The target was a tetratricopeptide repeat-containing protein from Mucilaginibacter.

Target sequence: MTNSHPYELFAAASQLVQQQLLFDAMRQFMDITRLYPDHELADDALYNAGLCHFHMNSFKSAILIFRELIQNYPDATIYQDDNTREFGRTAAKAHYSIINCYLGLNEVEEAKAELAMLSNFEDAYVFSAMNETISYKNLGLIAIQTFEQLK

Starting minibinder sequence: KKRRRDDDDDDDDDDDDDDVEEIFENYAGFSSFARRLAKRLAKAIKDGVSEEMLKKVKKALEYFYAIMSFPTDRTPKYIQEKIKKYQ

Predicted complex (target, then binder):
Amino acid sequence: MTNSHPYELFAAASQLVQQQLLFDAMRQFMDITRLYPDHELADDALYNAGLCHFHMNSFKSAILIFRELIQNYPDATIYQDDNTREFGRTAAKAHYSIINCYLGLNEVEEAKAELAMLSNFEDAYVFSAMNETISYKNLGLIAIQTFEQLK
Amino acid sequence: KKRRRDDDDDDDDDDDDDDVEEIFENYAGFSSFARRLAKRLAKAIKDGVSEEMLKKVKKALEYFYAIMSFPTDRTPKYIQEKIKKYQ
């Protein structure tokens, strides 16, 4: 039990992602959150576990993970560094990710219901390549509209 | 020898839809969901999608890949510095 242990686990899980071992990576990210639920990495690890499920097309499992994040880490913020283009609470990103999971399941009405939750996150946004901002709510709206129009 | 999968090769790669292909190649990792959306877009272009719709879809795909991909450098710098600090 050292202060470096959750960071070591996170680095190892990230290497598993790079090796395309997504199921193993998912389990290790989940372990970080389970072993260190109050650590600064807990919400990031949980988000990455959900993202592993998303990339494995396990959309229902991804939704469950993202909802756990929203419930247990409602005020956690997206990690910031010099290159960060995403701002606000990680829960907003989780809602956006759930929308994409529902679209992957072809469940458009459920995606629309999830979009309504992003009205509580108008302070969460992304910078475009042109340095314009777009809220996660508008990103969710665009994702749903695009999916419906290409159908 | 040409692989018979679903005969989609006749709607694609030699045309002016390289902007969609570039978007996919500029972001790490594709999900099968992203690949299905790309197929739907290729079909829509073949069926005559408007320029306004195409611009909207390209924007949506760019944000989708930026947010839903694993960034290759998300972990190494910050995590490695913390490992060193606490050893």

All structures and binding effects were predicted by computation, and none was measured experimentally.

## Mutant 1: S31N

Binder S31, in the loop before helix 2, rested against target H55. With asparagine there, predicted binding was much stronger. N31 kept that contact, packed against target F54 and hydrogen-bonded to its backbone, suggesting that the longer amide reached a partner that serine could not. This mutant became the template, the best design so far, on which further mutants were built and against which they were compared.

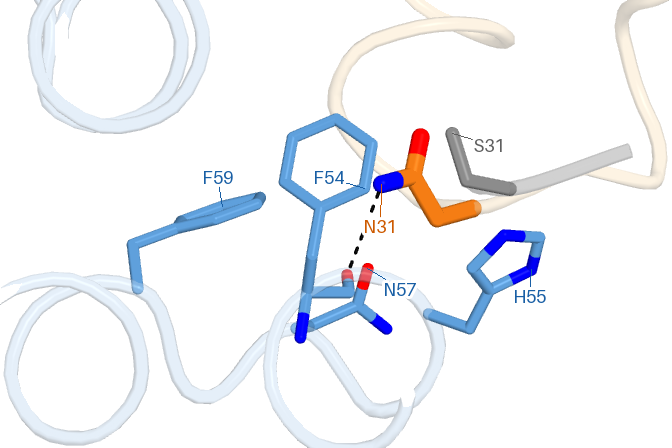
S31N with target F54, H55, N57 and F59, showing the old side chain in gray, the new one in orange and target residues in blue. Throughout, dashed lines are the polar contacts of just the one model drawn; the discussion ignores those that don't recur across predictions.

## Mutant 2: R40F+Y78Q

Binder R40 (helix 2) touched target L150, and binder Y78 (helix 4) touched target Y79. The ranking was essentially unchanged, so the template was kept. Both replacements preserved those contacts, and Q78 added a hydrogen bond to target D81. Neither original side chain appeared essential, although opposing effects could have cancelled.

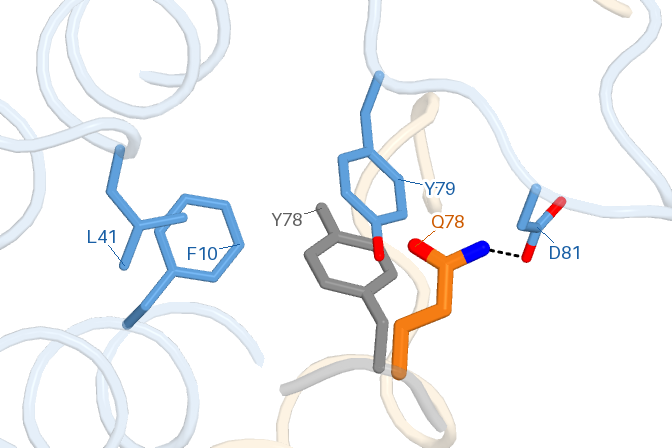
Y78Q with target F10, L41, Y79 and D81.

## Mutant 3: M53L

In helix 3, binder M53 lay against target Q149. Predicted affinity stayed about the same, and the mutation was not adopted. Leucine made the same contact, consistent with an exchange between hydrophobic side chains of similar size.

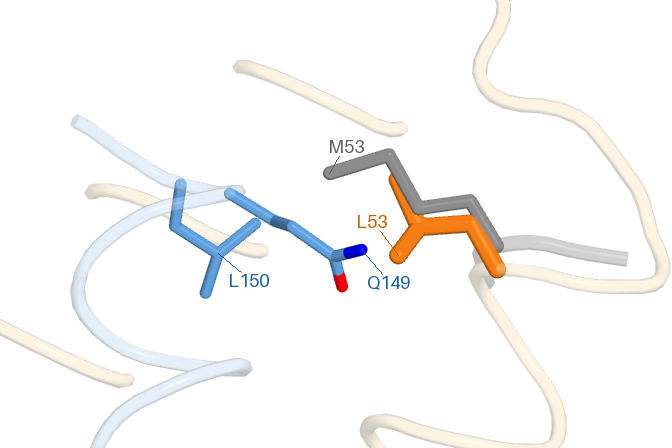
M53L beside target Q149 and L150.

## Mutant 4: Y63L+K82F

Binder Y63 (helix 3) covered target S128, I134 and L139, while binder K82 (helix 4) touched target Y7 and formed a salt bridge with target E40. The mutant ranked lower than the template. L63 no longer reached I134, and F82 kept the Y7 contact without the salt bridge. Reduced hydrophobic coverage, the missing charge or both may have been responsible.

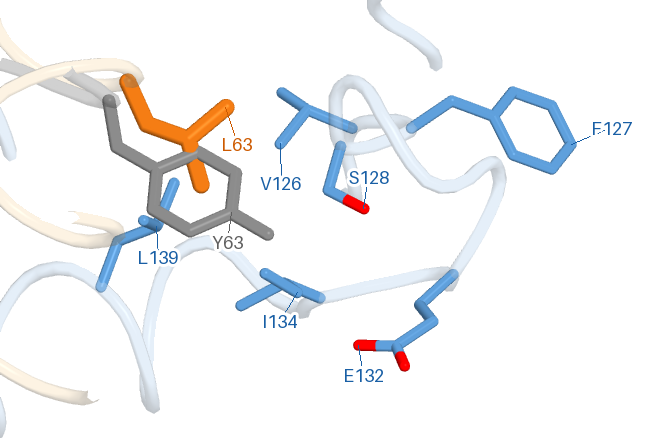
Y63L with target V126, S128, I134 and L139.

## Mutant 5: L37F+L41I+K59R+Y63W

In binder helix 2, L37 grazed target F147 and L150, and L41 contacted target L150. In helix 3, K59 scarcely reached target M130 and E132, and Y63 covered target S128, I134 and L139. The modelled interface deteriorated sharply. F37 gained packing against target T146 and F147, and R59 paired with E132, but W63 exchanged I134 for target V126 and F127. Binder K82 also lost its salt bridge. The larger rings may have fitted poorly, although the contacts did not clearly explain so large a decline.

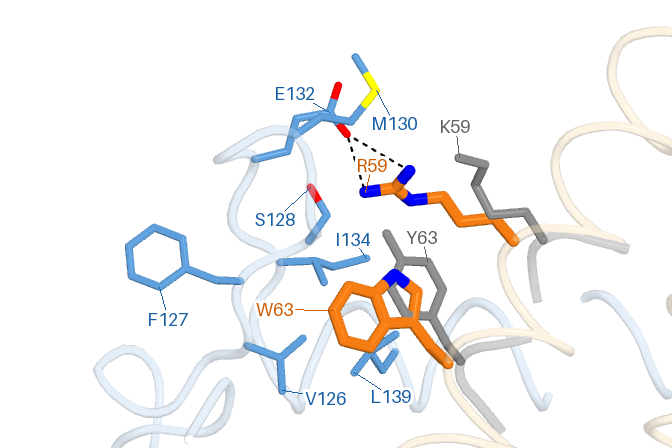
Y63W and K59R with target V126, F127, E132, I134 and L139.

## Mutant 6: F30Q+F33Y+K59E+D73R

Binder F30 (helix 1) packed against target F54 and H55, and F33 (helix 2) against target F59, L103, G104 and F147. Binder K59 brushed target M130 and E132, and loop residue D73 brushed target Q18. Predicted binding was far weaker. Q30 retained only a glancing contact with H55, Y33 lost target F59, E59 had no stable partner, and R73 approached the positively charged target K93. Lost aromatic packing and charge repulsion were both plausible causes.

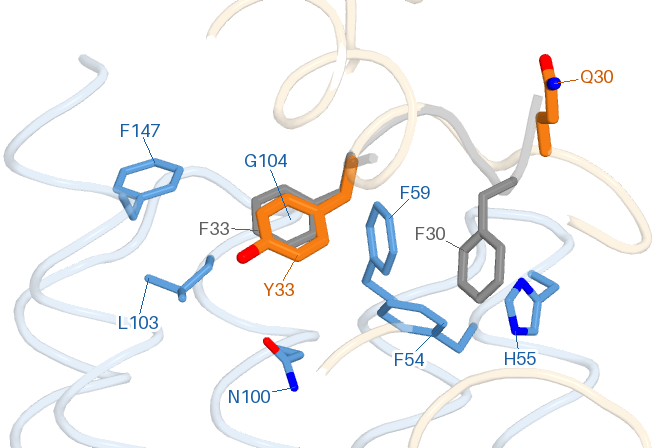
F33Y and F30Q with target F54, H55, F59, L103 and F147.

## Mutant 7: A60L+F64M

Along binder helix 3, A60 touched target T146, and F64 touched target F54 and N100. Predicted affinity was higher, and both mutations entered the template. L60 extended to target A143, while M64 kept the earlier contacts and gained a backbone hydrogen bond to target Y96. A larger aliphatic group at 60 and a flexible one at 64 may together have seated the helix more closely.

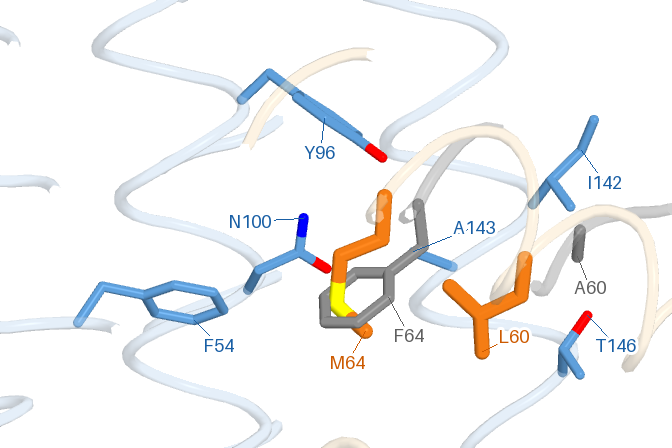
F64M and A60L with target F54, Y96, N100, A143 and T146.

## Mutant 8: F33Y+L37D+F70Y+Q80E

Binder F33 contacted target N100, L103, G104 and F147, and loop residue F70 sat among target V17, N48, L51, C52 and H55. Binder L37 only skimmed target F147 and L150, and Q80 (helix 4) skimmed target A11. This mutant ranked far worse. It could not be placed reliably on the target, leaving its contacts unknown. Adding hydroxyl groups and a charge to largely nonpolar surroundings may have been costly.

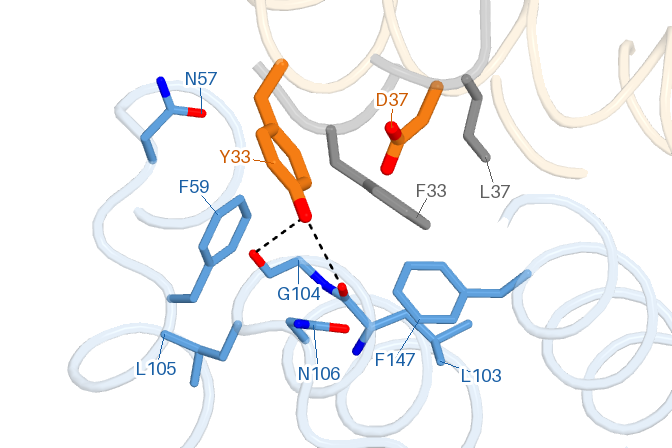
F33Y and L37D with target F59, L103, G104 and F147.

## Mutant 9: F30M+I67T+Y78R+Y86F

Binder F30 engaged target F54 and H55, and I67 (helix 3) lay among target E86, K93, Y96, V126 and Y136. In binder helix 4, Y78 contacted target E40 and Y79, and Y86 contacted target N3, S4 and Y7. Predicted affinity was much lower. T67 hydrogen-bonded to Y96 but packed only against Y96 and V126. M30 kept just H55, R78 just Y79, and F86 just S4. These widespread losses probably outweighed the new bond.

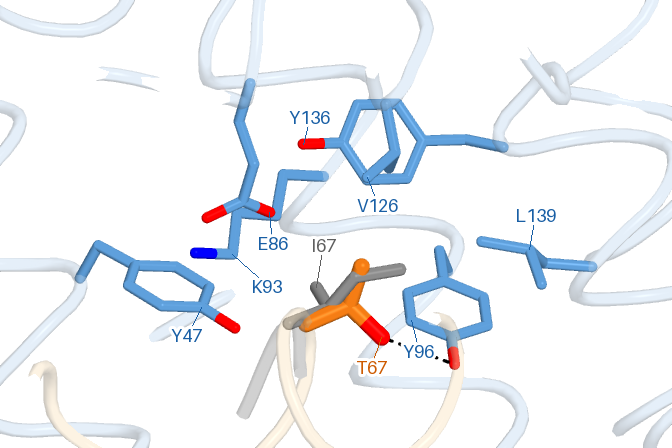
I67T among target E86, K93, Y96, V126 and Y136.

## Mutant 10: L60V+M68S+Y78W+I79A

Binder L60 touched target A143 and T146, and loop residue M68 packed among target L51, F54, Y96, S97 and N100. In binder helix 4, Y78 contacted target E40 and Y79, and I79 contacted target Y7, F10, A11 and L41. The combination ranked much lower. No reliable binding arrangement emerged. Shortening several hydrophobic side chains probably removed important packing, but no single mutation could be blamed.

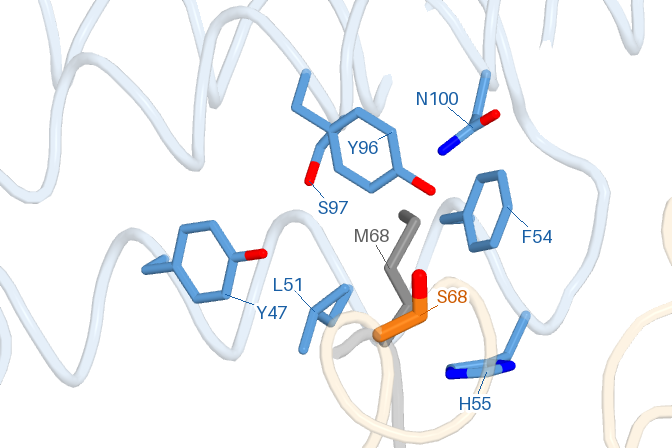
M68S with target L51, F54, Y96, S97 and N100.

## Mutant 11: L60G+R74K

Binder L60 rested on target A143 and T146. Binder loop residue R74 formed salt bridges with target E40 and D44 and touched target F10, L41 and Y79. Predicted binding was weaker. The binder shifted, G60 made little contact, and K74 lay against target Q15 and Q18 instead. Positive charge alone apparently did not reproduce the interactions of arginine's guanidinium group, although glycine could also have cost packing and helix stability.

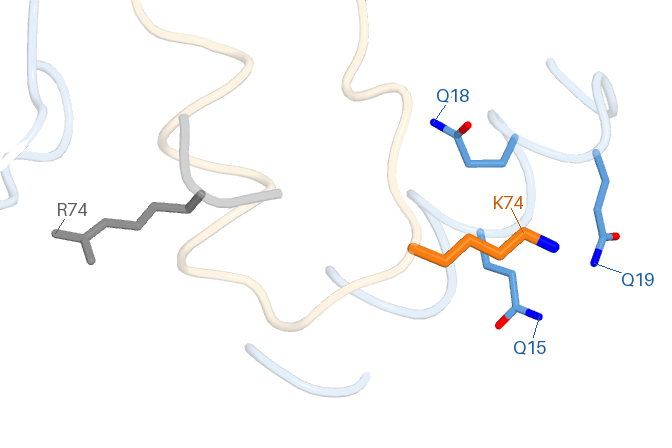
R74K near target Q15, Q18 and Q19, with the old binder superimposed on the new pose.

## Mutant 12: R74H+I79V

Binder R74 paired with target E40 and D44, and binder I79 packed against target Y7, F10, A11 and L41. The modelled interface deteriorated. H74 merely grazed target Q15 and Q18, and V79 retained only Y7 and F10. The shorter, mostly neutral histidine seemed ill suited to the acidic patch, and valine probably underfilled its site.

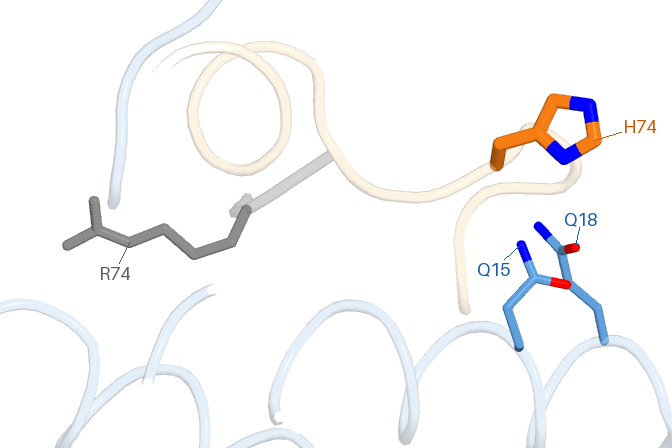
R74H near target Q15 and Q18, with the old binder overlaid on the new pose.

## Mutant 13: R36L+R40G+L41Y+P71G

In binder helix 2, R36 hydrogen-bonded to the backbone of target G104, and R40 touched target L150. Binder L41 and loop residue P71 had no stable target contacts. The mutant ranked higher and became the template. The new residues themselves made little or no contact. However, binder M68 reached target F66, and binder T72 exchanged target Y47 and N48 for hydrogen bonds to target E86 and K93. Glycine at 71 may have let the loop settle differently, but its contribution was not isolated.

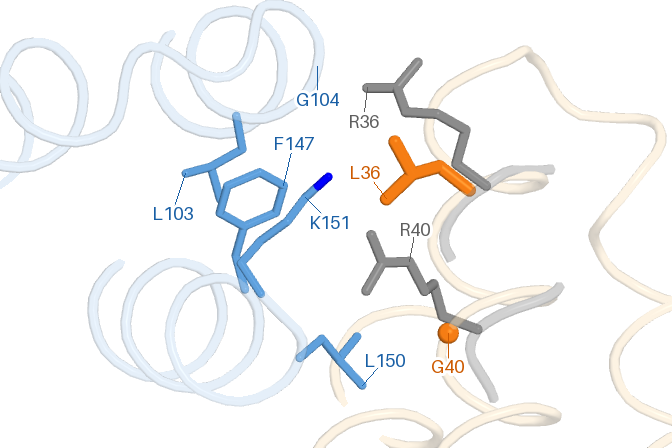
R40G and R36L with target G104, F147 and L150.

## Mutant 14: F30Y+F70L+T72V+I79V

Binder F30 contacted target F54 and H55, and F70 sat among target V17, N48, L51, C52 and H55. Binder T72 bonded to target E86 and K93, and I79 touched target Y7, F10, A11 and L41. Predicted affinity was far lower. Y30 preserved its contacts, but L70 lost H55, V79 lost A11 and L41, and V72 disengaged. Smaller hydrophobic groups and removal of the threonine hydroxyl probably shared the cost.

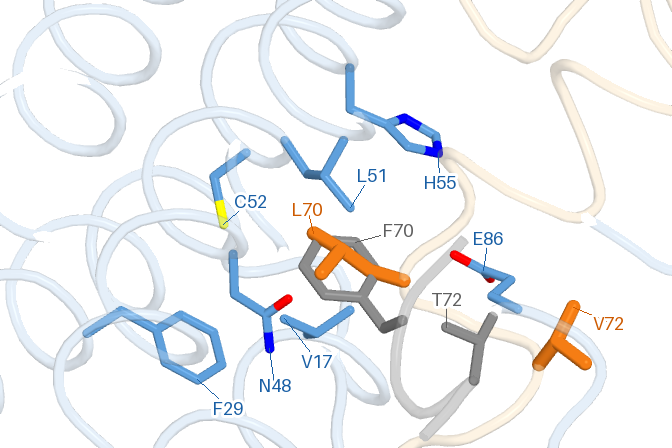
F70L and T72V with target V17, N48, L51, C52, H55 and E86.

## Mutant 15: F30H+A44V

Binder F30 packed against target F54 and H55, with a backbone hydrogen bond to the latter, while A44 (helix 2) grazed target L150. The modelled interface deteriorated markedly. H30 lost both partners. V44 packed against L150, but binder M53 and V57 lost their contacts with it. Histidine may have been too polar for its site, and valine may have displaced helix 3.

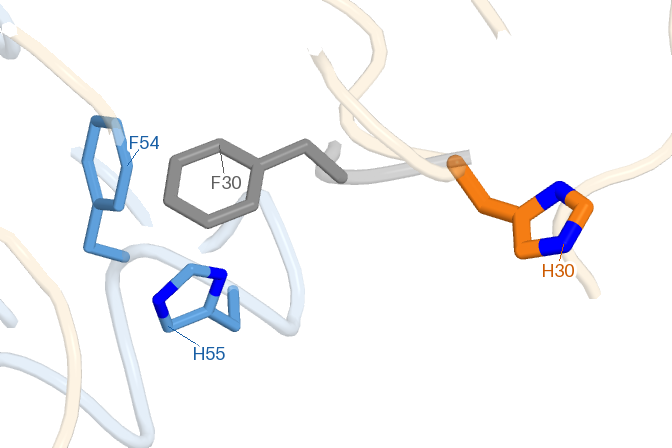
F30H with target F54 and H55.

## Mutant 16: S32N+M53T+M64F+I83N

Binder S32 (helix 2) hydrogen-bonded to target N57, and M53 touched target Q149 and L150. Binder M64 engaged target F54, Y96 and N100, and I83 (helix 4) touched target Y7 and E8. The result was much weaker predicted binding. N32 lost the side-chain hydrogen bond, F64 lost the backbone bond to Y96, and neither T53 nor N83 held a stable contact. Polar replacements at packing positions probably contributed, and the effect of reverting position 64 could not be separated.

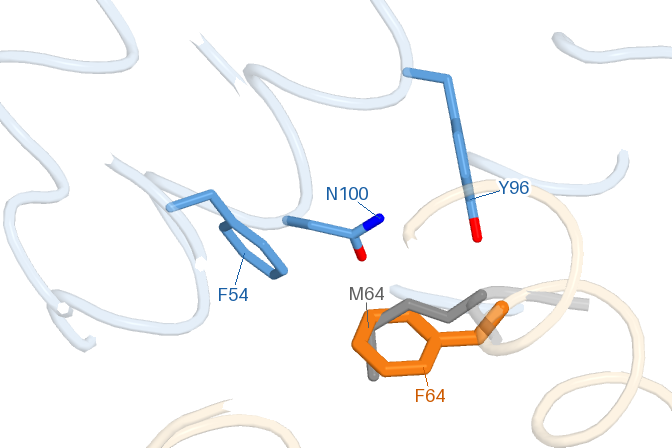
M64F beside target F54, Y96 and N100.

## Mutant 17: R74Q+I83L

Binder R74 formed salt bridges with target E40 and D44, and binder I83 lay against target Y7 and E8. The pair ranked worse than the template. L83 kept its contacts, whereas Q74 moved to target S14 and Q18, and binder T72 lost its hydrogen bonds. As with lysine and histidine at 74, departure from the acidic patch was a likely cause.

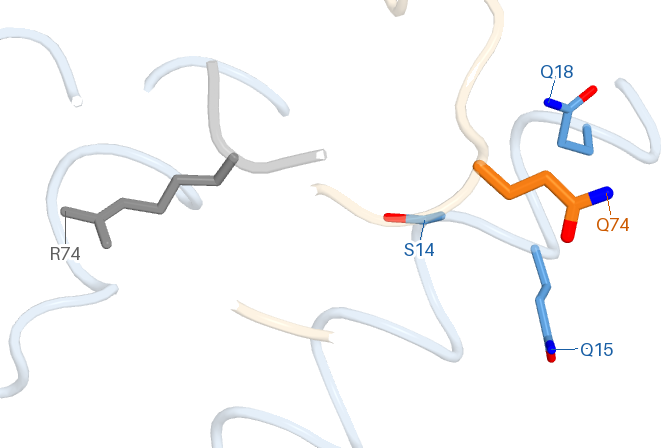
R74Q near target S14, Q15 and Q18, with the old binder superimposed on the new pose.

## Mutant 18: Y78F

Binder Y78 hydrogen-bonded to target E40 and packed against target Y79. Predicted affinity hardly changed, and the template was retained. F78 lost the hydrogen bond but touched target Y7 as well as Y79, while binder K82 regained its salt bridge with E40. These gains may have offset the missing hydroxyl.

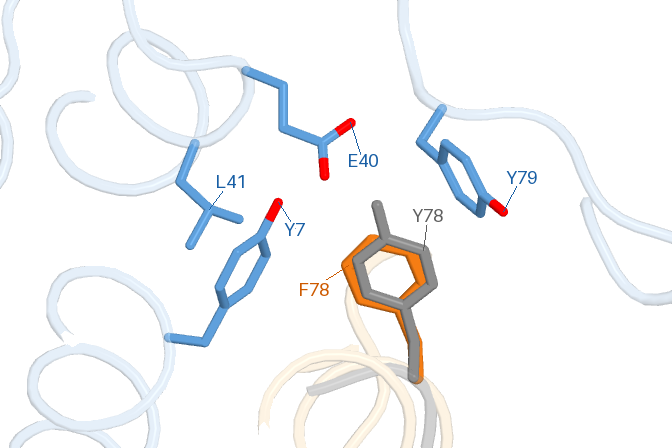
Y78F with target Y7, E40, L41 and Y79.

## Final design and target preferences

The best design was mutant 13, which carried S31N+R36L+R40G+L41Y+A60L+F64M+P71G. It ranked far better than the starting design, and its interface was predicted with confidence.

Final sequence: KKRRRDDDDDDDDDDDDDDVEEIFENYAGFNSFARLLAKGYAKAIKDGVSEEMLKKVKKLLEYMYAIMSFGTDRTPKYIQEKIKKYQ

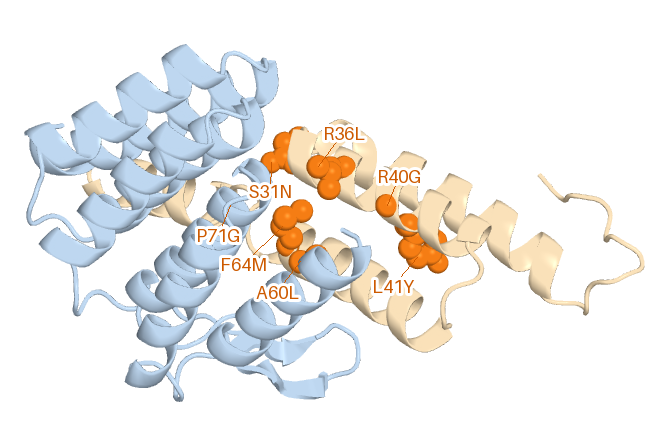
The final complex, with the target in pale blue, the binder in pale orange and side chains differing from the start as orange spheres.

The predictions favored extensive hydrophobic packing: binder F30 against target F54 and H55, F33 against target L103 and F147, I67 and M68 around target Y96, and F70 against target V17, L51 and H55. On helix 3, they favored leucine at 60 together with methionine at 64, and tyrosine at 63 against target I134 and L139. On helix 4, they favored large aliphatic side chains at 79 and 83 around target Y7.

The preferred polar residues were binder N31 for the backbone of target F54, S32 for target N57, T72 for target E86 and K93, and arginine at 74 for target E40 and D44. Binder position 53 tolerated leucine, and 78 tolerated phenylalanine or glutamine.

The predictions disfavored designs that shrank the packing residues or made them more polar, replaced binder R74, or put a positive charge beside target K93. Added bulk did not reliably help. Among the gains, only S31N was isolated, so most of these preferences rested on combined mutations.